The starting design was an antibody Fv modelled against 6-carboxy-5,6,7,8-tetrahydropterin synthase from Rickettsia conorii, with its heavy chain (HC) and light chain (LC) gathered around one helix of the enzyme.

Target sequence: MIKCTRRIEFDAGHRIIEHQNKCQFLHGHRYVLEIAIAANKTDKLGMVIDFGLIKDLAKKWIDENFDHSLILHQDDKEMGQQIENCTGQKIYYMQNNPTAENIATHLKNEIFPKLFVSQNFFVTSLKLYETPNCFVEV

Starting design: VH: EVQLVQSGAEVKKPGASVKVSCKASGYSFTERGFHWVRQAPGQGLEWIGGIYLYFGKTFYRRKFQGRVTMTADTSTSTVYMELSSLRSEDTAVYYCARGAPSSFGFAYWGQGTLVTVSS VL: DVQVTQSPSSLSASVGDRVTITCRSSESATNDRGNNYLSWYLHKPGKAPQLLIYEASSRLSGVPDRFSGSGSGTDFTLTISSLQPEDFATYYCQQSRRRPYTFGQGTKVEIK

Every structure and binding outcome described here was predicted by computation, not measured. Numbering is sequential along each chain; binder residues are marked HC or LC, and unmarked ones belong to the target.

The helix ran from Lys77 to Cys86. HC Phe55 lay against Met79, Gln82 and Ile83, and HC Phe104 against Lys77, Gln81 and the strand residue Tyr93. LC Glu55 formed a salt bridge with Lys77, while other LC residues hydrogen-bonded to Gln81, Glu84 and Asn85. This Fv was the initial working design, the best so far, on which each change was made and judged.

The first design carried LC p.Arg33Gln in CDR-L1, where the arginine had hydrogen-bonded to Asn65. Predicted affinity rose, and the change entered the working design. Glutamine only grazed Lys90 and Ile91, so the benefit may have come from removing a positive charge near Lys90.

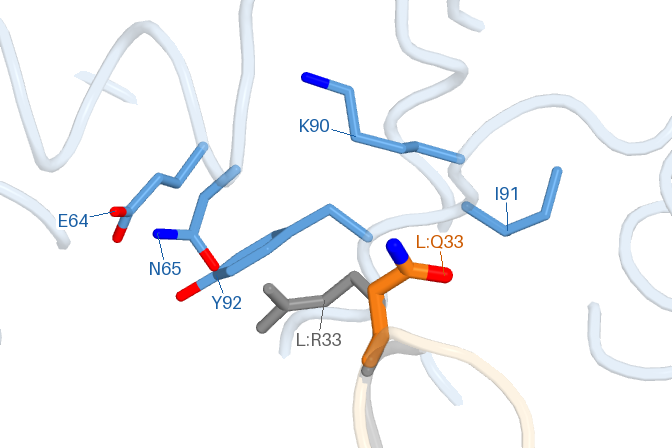
LC p.Arg33Gln, with the old side chain in gray, the new one in orange and target residues, including Asn65, Lys90 and Ile91, in blue. Dashes in these pictures mark polar contacts in a single prediction; the text follows the consensus of the predictions, so the two can differ.

In CDR-H2, HC p.Tyr54Ser replaced a tyrosine that hydrogen-bonded to Arg15 and rested on Met79. Predicted affinity held steady, and the tyrosine was kept. Serine made only faint contact with Glu78, but new contacts elsewhere, including HC Phe55 against Glu78, may have offset the loss of the ring.

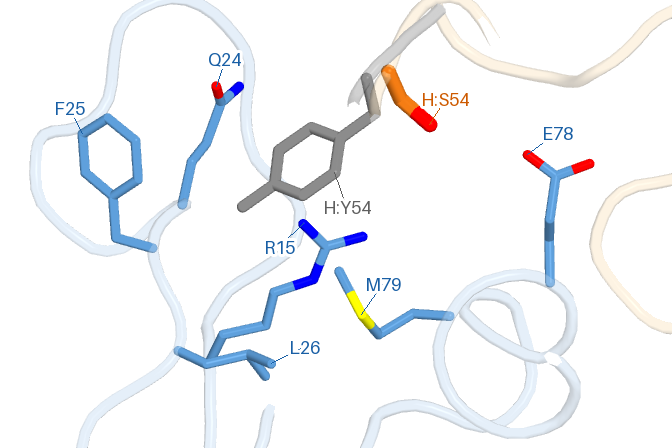
HC p.Tyr54Ser with Arg15, Glu78 and Met79 of the target.

LC p.Ser96Phe enlarged a CDR-L3 residue whose backbone hydrogen-bonded to Gln81. With predicted affinity essentially unchanged, the working design stood. Phenylalanine made the same bond, and was probably tolerated because a main-chain interaction need not depend on the side chain.

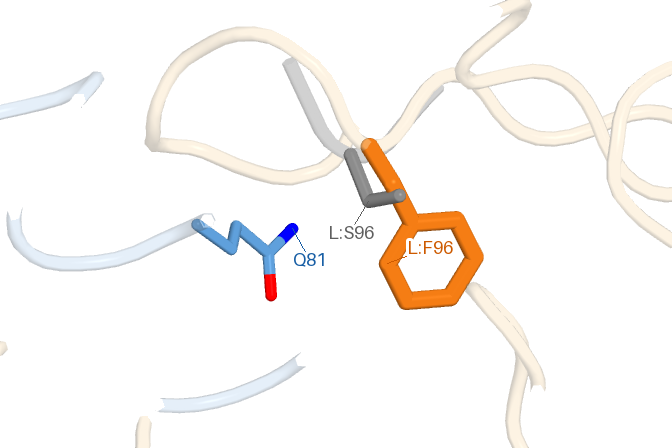
LC p.Ser96Phe beside the target's Gln81.

The CDR-L1 tyrosine replaced in LC p.Tyr37Gln had packed against Gln81 and Glu84 and hydrogen-bonded to the latter. Predicted affinity fell, and the change was dropped. Glutamine scarcely reached either residue. Although its amide can donate a hydrogen bond, it probably lacked the reach and rigid surface with which tyrosine met the helix.

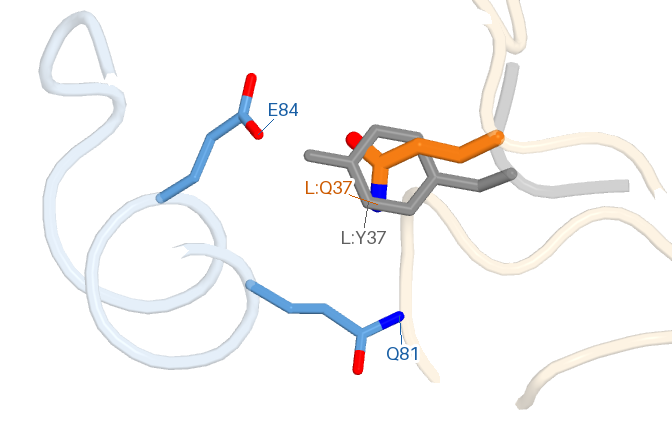
LC p.Tyr37Gln with Gln81 and Glu84.

HC p.Ser102Asp introduced an acid into CDR-H3, where the serine's backbone had bonded to Lys77. Predicted affinity stayed level, and serine remained. Aspartate packed against the like-charged Asp75, and any repulsion may have been balanced by new contacts between HC Tyr54 and Glu78.

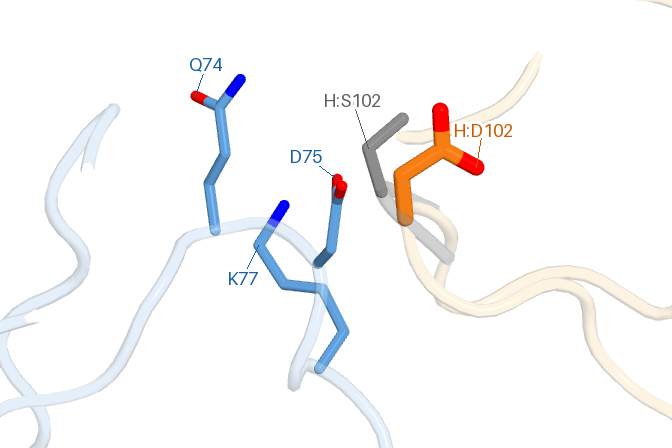
HC p.Ser102Asp among Gln74, Asp75 and Lys77.

In CDR-L3, LC p.Tyr101Asn shortened a residue that hydrogen-bonded to Gln81 and Asn85. The design matched the working design in predicted affinity and did not replace it. Asparagine had no stable contact with the target, though gains elsewhere, such as HC Tyr52 against Cys86, perhaps compensated.

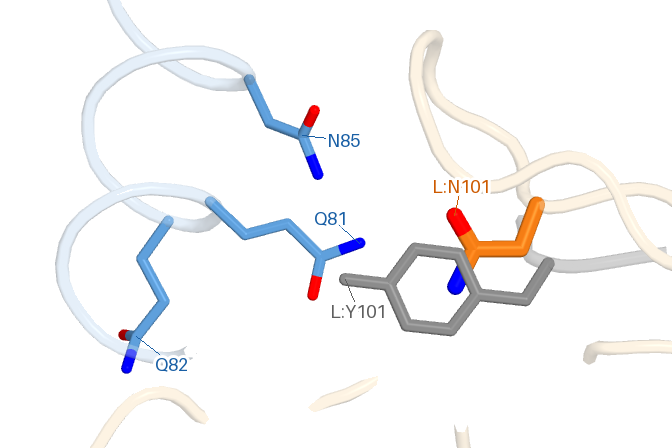
LC p.Tyr101Asn with Gln81, Gln82 and Asn85.

HC p.Tyr54Arg exchanged the CDR-H2 tyrosine touching Arg15 and Met79 for a basic residue. No real shift in predicted affinity followed, and the change was set aside. Arginine brought its charge close to Arg15, but still lay on Met79 and bonded to the Gln24 backbone. Together with the serine result, this suggested a permissive position.

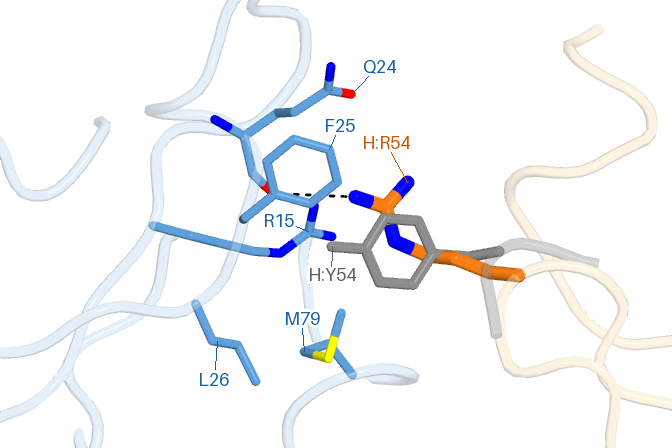
HC p.Tyr54Arg near Arg15, Gln24 and Met79.

A charge reversal in CDR-H1, HC p.Glu31Lys, altered a residue that only brushed Glu78. Predicted affinity was much as before, so glutamate stayed. Lysine made merely glancing contact with Gln24 and Glu78, and presumably neither side chain was engaged enough in this pose for its charge to matter.

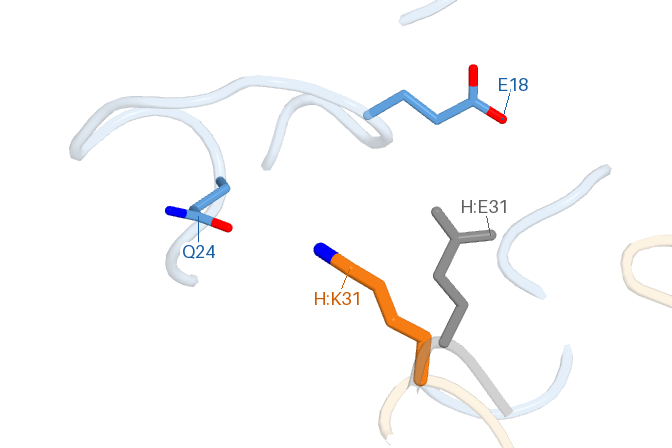
HC p.Glu31Lys with Glu18 and Gln24.

LC p.Arg98Lys conserved the charge of a CDR-L3 residue in marginal contact with Asn85. It left predicted affinity about the same and was not retained. Lysine found no lasting partner on the target, consistent with a position at the fringe of the interface.

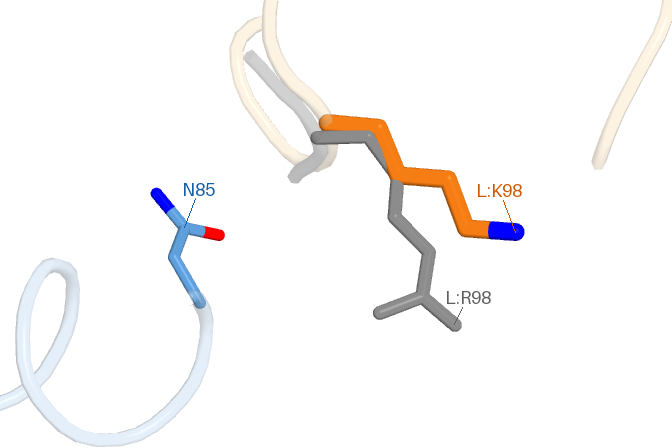
LC p.Arg98Lys and the target's Asn85.

HC p.Pro101His replaced the CDR-H3 proline resting on Asp75. Predicted affinity neither rose nor fell appreciably, and proline was kept. Histidine preserved that packing and made main-chain hydrogen bonds with Asp76 and Lys77, whose value may have been cancelled by the loss of proline's rigidity.

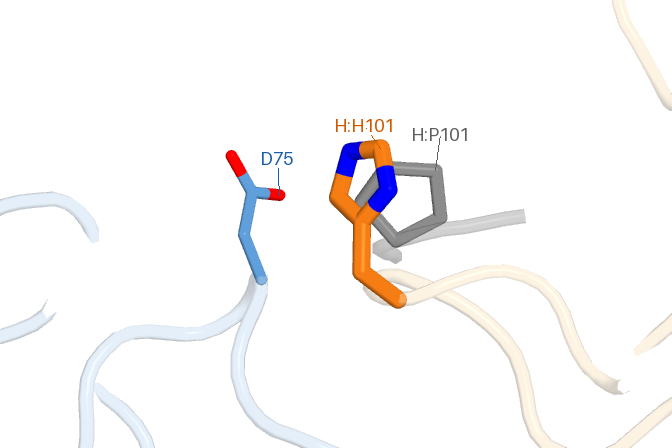
HC p.Pro101His beside Asp75.

In CDR-H1, HC p.Arg32Tyr put an aromatic ring in place of an arginine lying against Glu78. Predicted affinity was comparable, and the working design stood. Tyrosine also lay against Glu78, suggesting that this contact could be made without a positive charge.

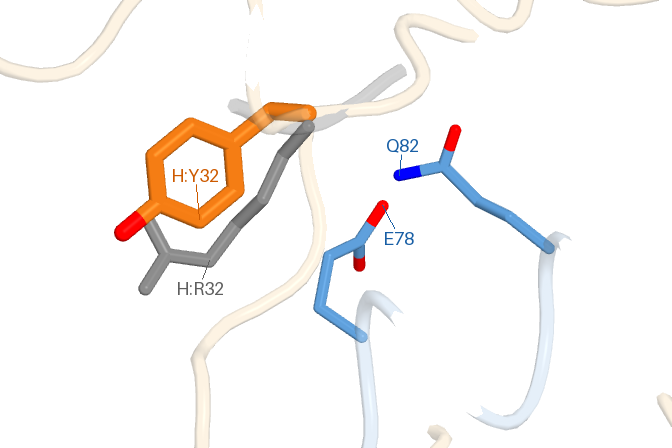
HC p.Arg32Tyr with Glu78 and Gln82, the old binder superimposed on the new pose.

LC p.Tyr101Gln returned to the CDR-L3 tyrosine that bonded to Gln81 and Asn85. The result was a fall in predicted affinity, and tyrosine stayed. Glutamine barely reached Asn85, and HC Phe55 lost its packing on Met79. Since asparagine had given up the same hydrogen bonds without penalty, the wider rearrangement may have mattered more than the bonds themselves.

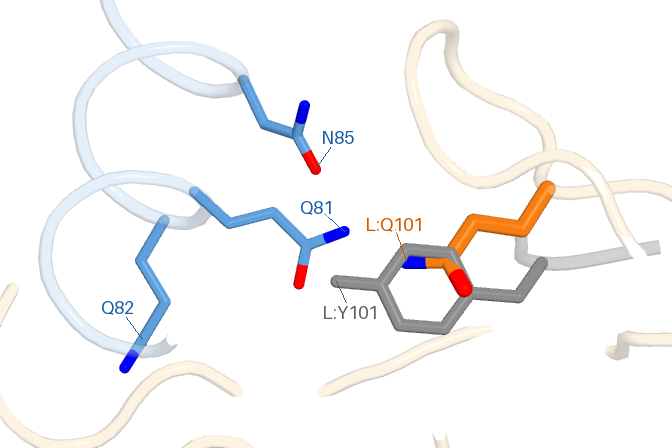
LC p.Tyr101Gln among Gln81, Gln82 and Asn85.

Nearby in CDR-L3, LC p.Arg99Gln neutralised a residue packed against Asn85. Predicted affinity rose, and this became the working design, with glutamine now at LC positions 33 and 99. The new residue still packed against Asn85, so its own contacts did not explain the gain. A shift in pose may have done so: HC Arg32 formed a salt bridge with Glu78, HC Phe59 met Cys86 and LC Gln33 met Tyr92, although some other contacts were lost.

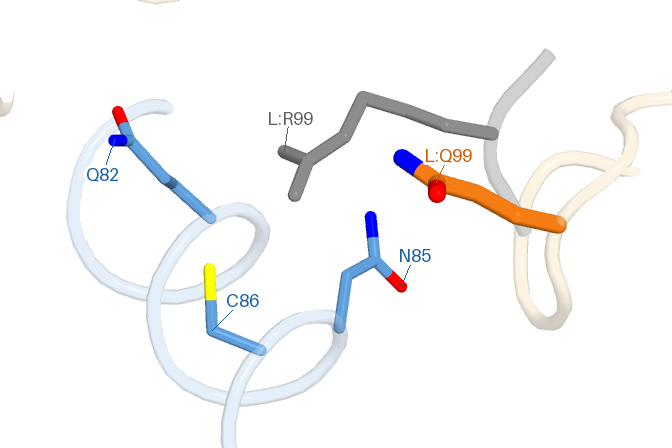
LC p.Arg99Gln with Gln82, Asn85 and Cys86.

HC p.Phe104Leu removed the CDR-H3 ring that covered Lys77, Gln81 and Tyr93. Predicted affinity hardly moved, and phenylalanine remained. Leucine no longer touched Tyr93 but still covered Lys77 and Gln81, so hydrophobic bulk against the helix appeared to suffice.

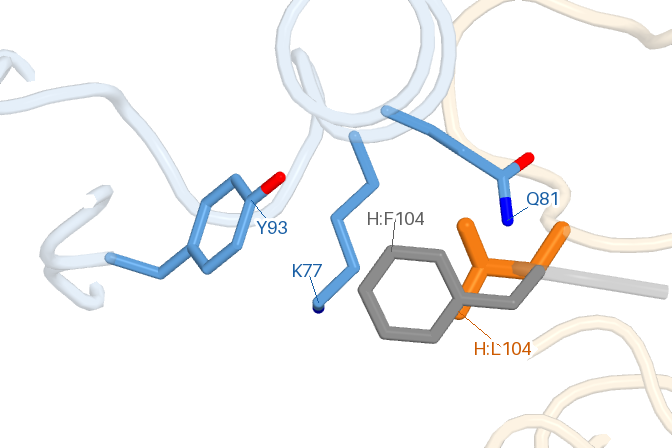
HC p.Phe104Leu with Lys77, Gln81 and Tyr93.

LC p.Gln33Arg restored the original CDR-L1 residue where glutamine by now leaned on Tyr92 and hydrogen-bonded to the Tyr93 backbone. Predicted affinity was little altered, and glutamine was retained. Arginine bonded to Asn65 and to the backbones of Glu64, Asn65 and Ile91, which in this setting may have made up for placing its charge beside Lys90.

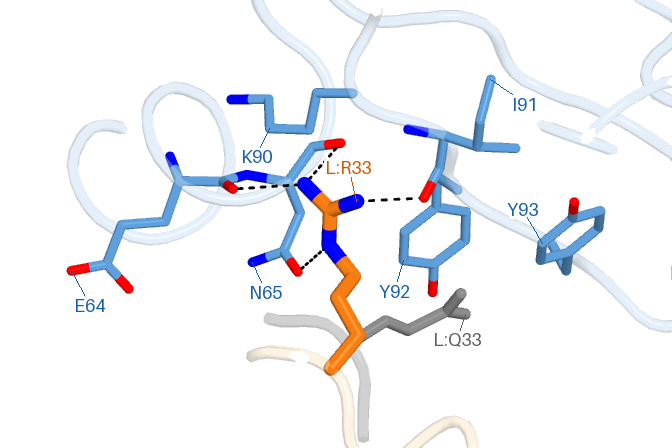
LC p.Gln33Arg with Glu64, Asn65 and Lys90 to Tyr93.

LC p.Gln33Phe replaced the same glutamine, in contact with Tyr92 and Tyr93, with a nonpolar ring. Predicted affinity remained on a par with that of the working design, which was kept. Phenylalanine spread across Asn65, Lys90, Ile91 and Tyr92, apparently trading a hydrogen bond for broader packing.

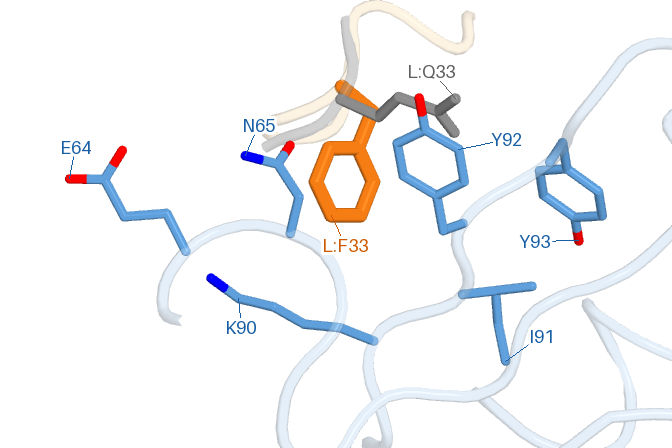
LC p.Gln33Phe among Asn65, Lys90, Ile91 and Tyr92.

With LC p.Gln33Ile, a branched aliphatic residue took the place of the glutamine that engaged Tyr92 and the Tyr93 backbone. Predicted affinity fell, and the change was discarded. Isoleucine packed only against Lys90, and probably offered neither the hydrogen bonding of the polar residues nor the breadth of phenylalanine.

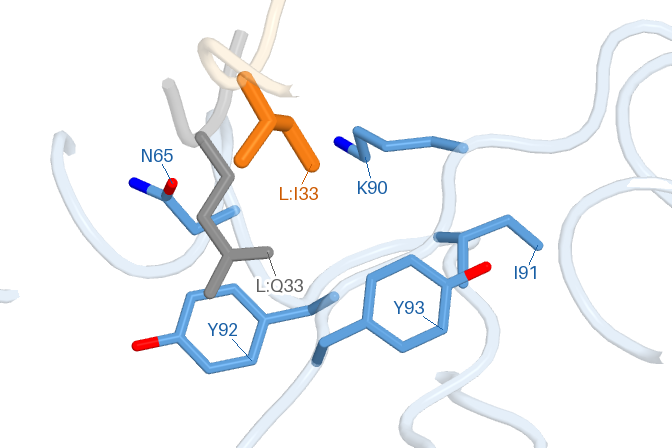
LC p.Gln33Ile with Lys90, Tyr92 and Tyr93.

In CDR-H3, HC p.Ser103Leu enlarged a residue that only skimmed Lys77. A rise in predicted affinity brought the change into the working design, alongside both LC glutamines. Leucine itself touched Lys77 and Glu78 only lightly, while HC Phe59 gained packing on Asn85. The contacts did not readily explain the rise, and an effect on loop conformation was only a possibility.

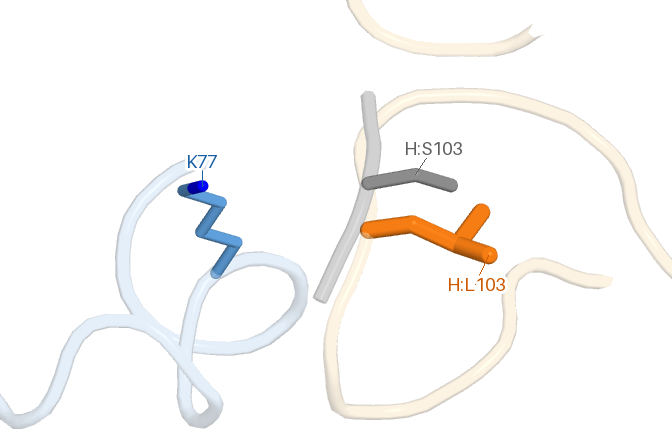
HC p.Ser103Leu beside Lys77.

On this background, LC p.Gln33Arg replaced a glutamine that packed against Tyr92 and Tyr93 and bonded to the latter's backbone. Here predicted affinity fell, and glutamine stayed. Arginine made the same contacts as in the earlier, neutral reversion, including the approach to Lys90, so these alone could not account for the fall. Losses elsewhere may have contributed: HC Lys57 left Cys86, HC Phe59 left Asn85, and LC Tyr101 lost its bond to Gln81.

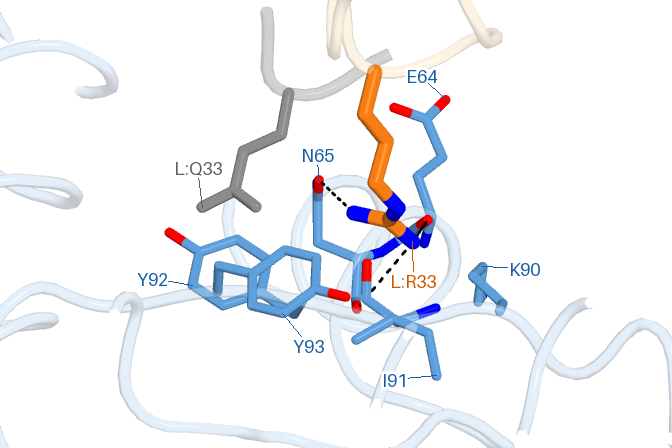
LC p.Gln33Arg shown against Glu64, Asn65, Lys90, Ile91, Tyr92 and Tyr93.

The best design overall combined HC p.Ser103Leu with LC p.Arg33Gln/p.Arg99Gln. Its predicted affinity had risen far above that of the starting design, and its interface was modelled with moderate confidence.

Final design: VH: EVQLVQSGAEVKKPGASVKVSCKASGYSFTERGFHWVRQAPGQGLEWIGGIYLYFGKTFYRRKFQGRVTMTADTSTSTVYMELSSLRSEDTAVYYCARGAPSLFGFAYWGQGTLVTVSS VL: DVQVTQSPSSLSASVGDRVTITCRSSESATNDQGNNYLSWYLHKPGKAPQLLIYEASSRLSGVPDRFSGSGSGTDFTLTISSLQPEDFATYYCQQSRRQPYTFGQGTKVEIK

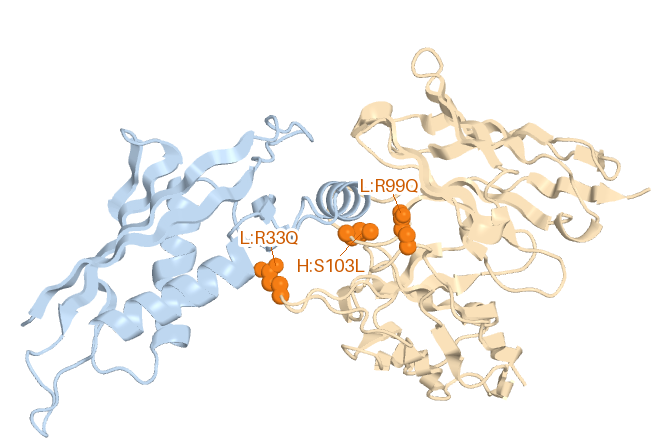
The final complex, with the target in pale blue, the binder in pale orange and the side chains that differ from the start as orange spheres.

Taken together, the predictions favored a binder that lined the Lys77 to Cys86 helix with large, mostly aromatic side chains and paired its polar groups. HC Tyr52, HC Phe55 and HC Phe59 covered the stretch from Met79 to Cys86, while HC Arg32 and LC Glu55 formed salt bridges with Glu78 and Lys77, respectively, although the value of these contacts was not isolated. HC position 104 accepted either phenylalanine or leucine against Lys77 and Gln81. Tyrosine was preferred to glutamine at LC position 37, facing Glu84, and at LC position 101, where asparagine was nevertheless tolerated. HC position 54 accepted very different side chains.

Around this core, the predictions favored leucine over serine at HC position 103, neutral glutamine over arginine at LC position 99, and, at LC position 33, a glutamine able to reach the Tyr93 backbone or a broadly packing phenylalanine. They argued against glutamine at LC positions 37 and 101, against isoleucine at LC position 33 and, in most backgrounds tested, against arginine at that position, close to the target's Lys90.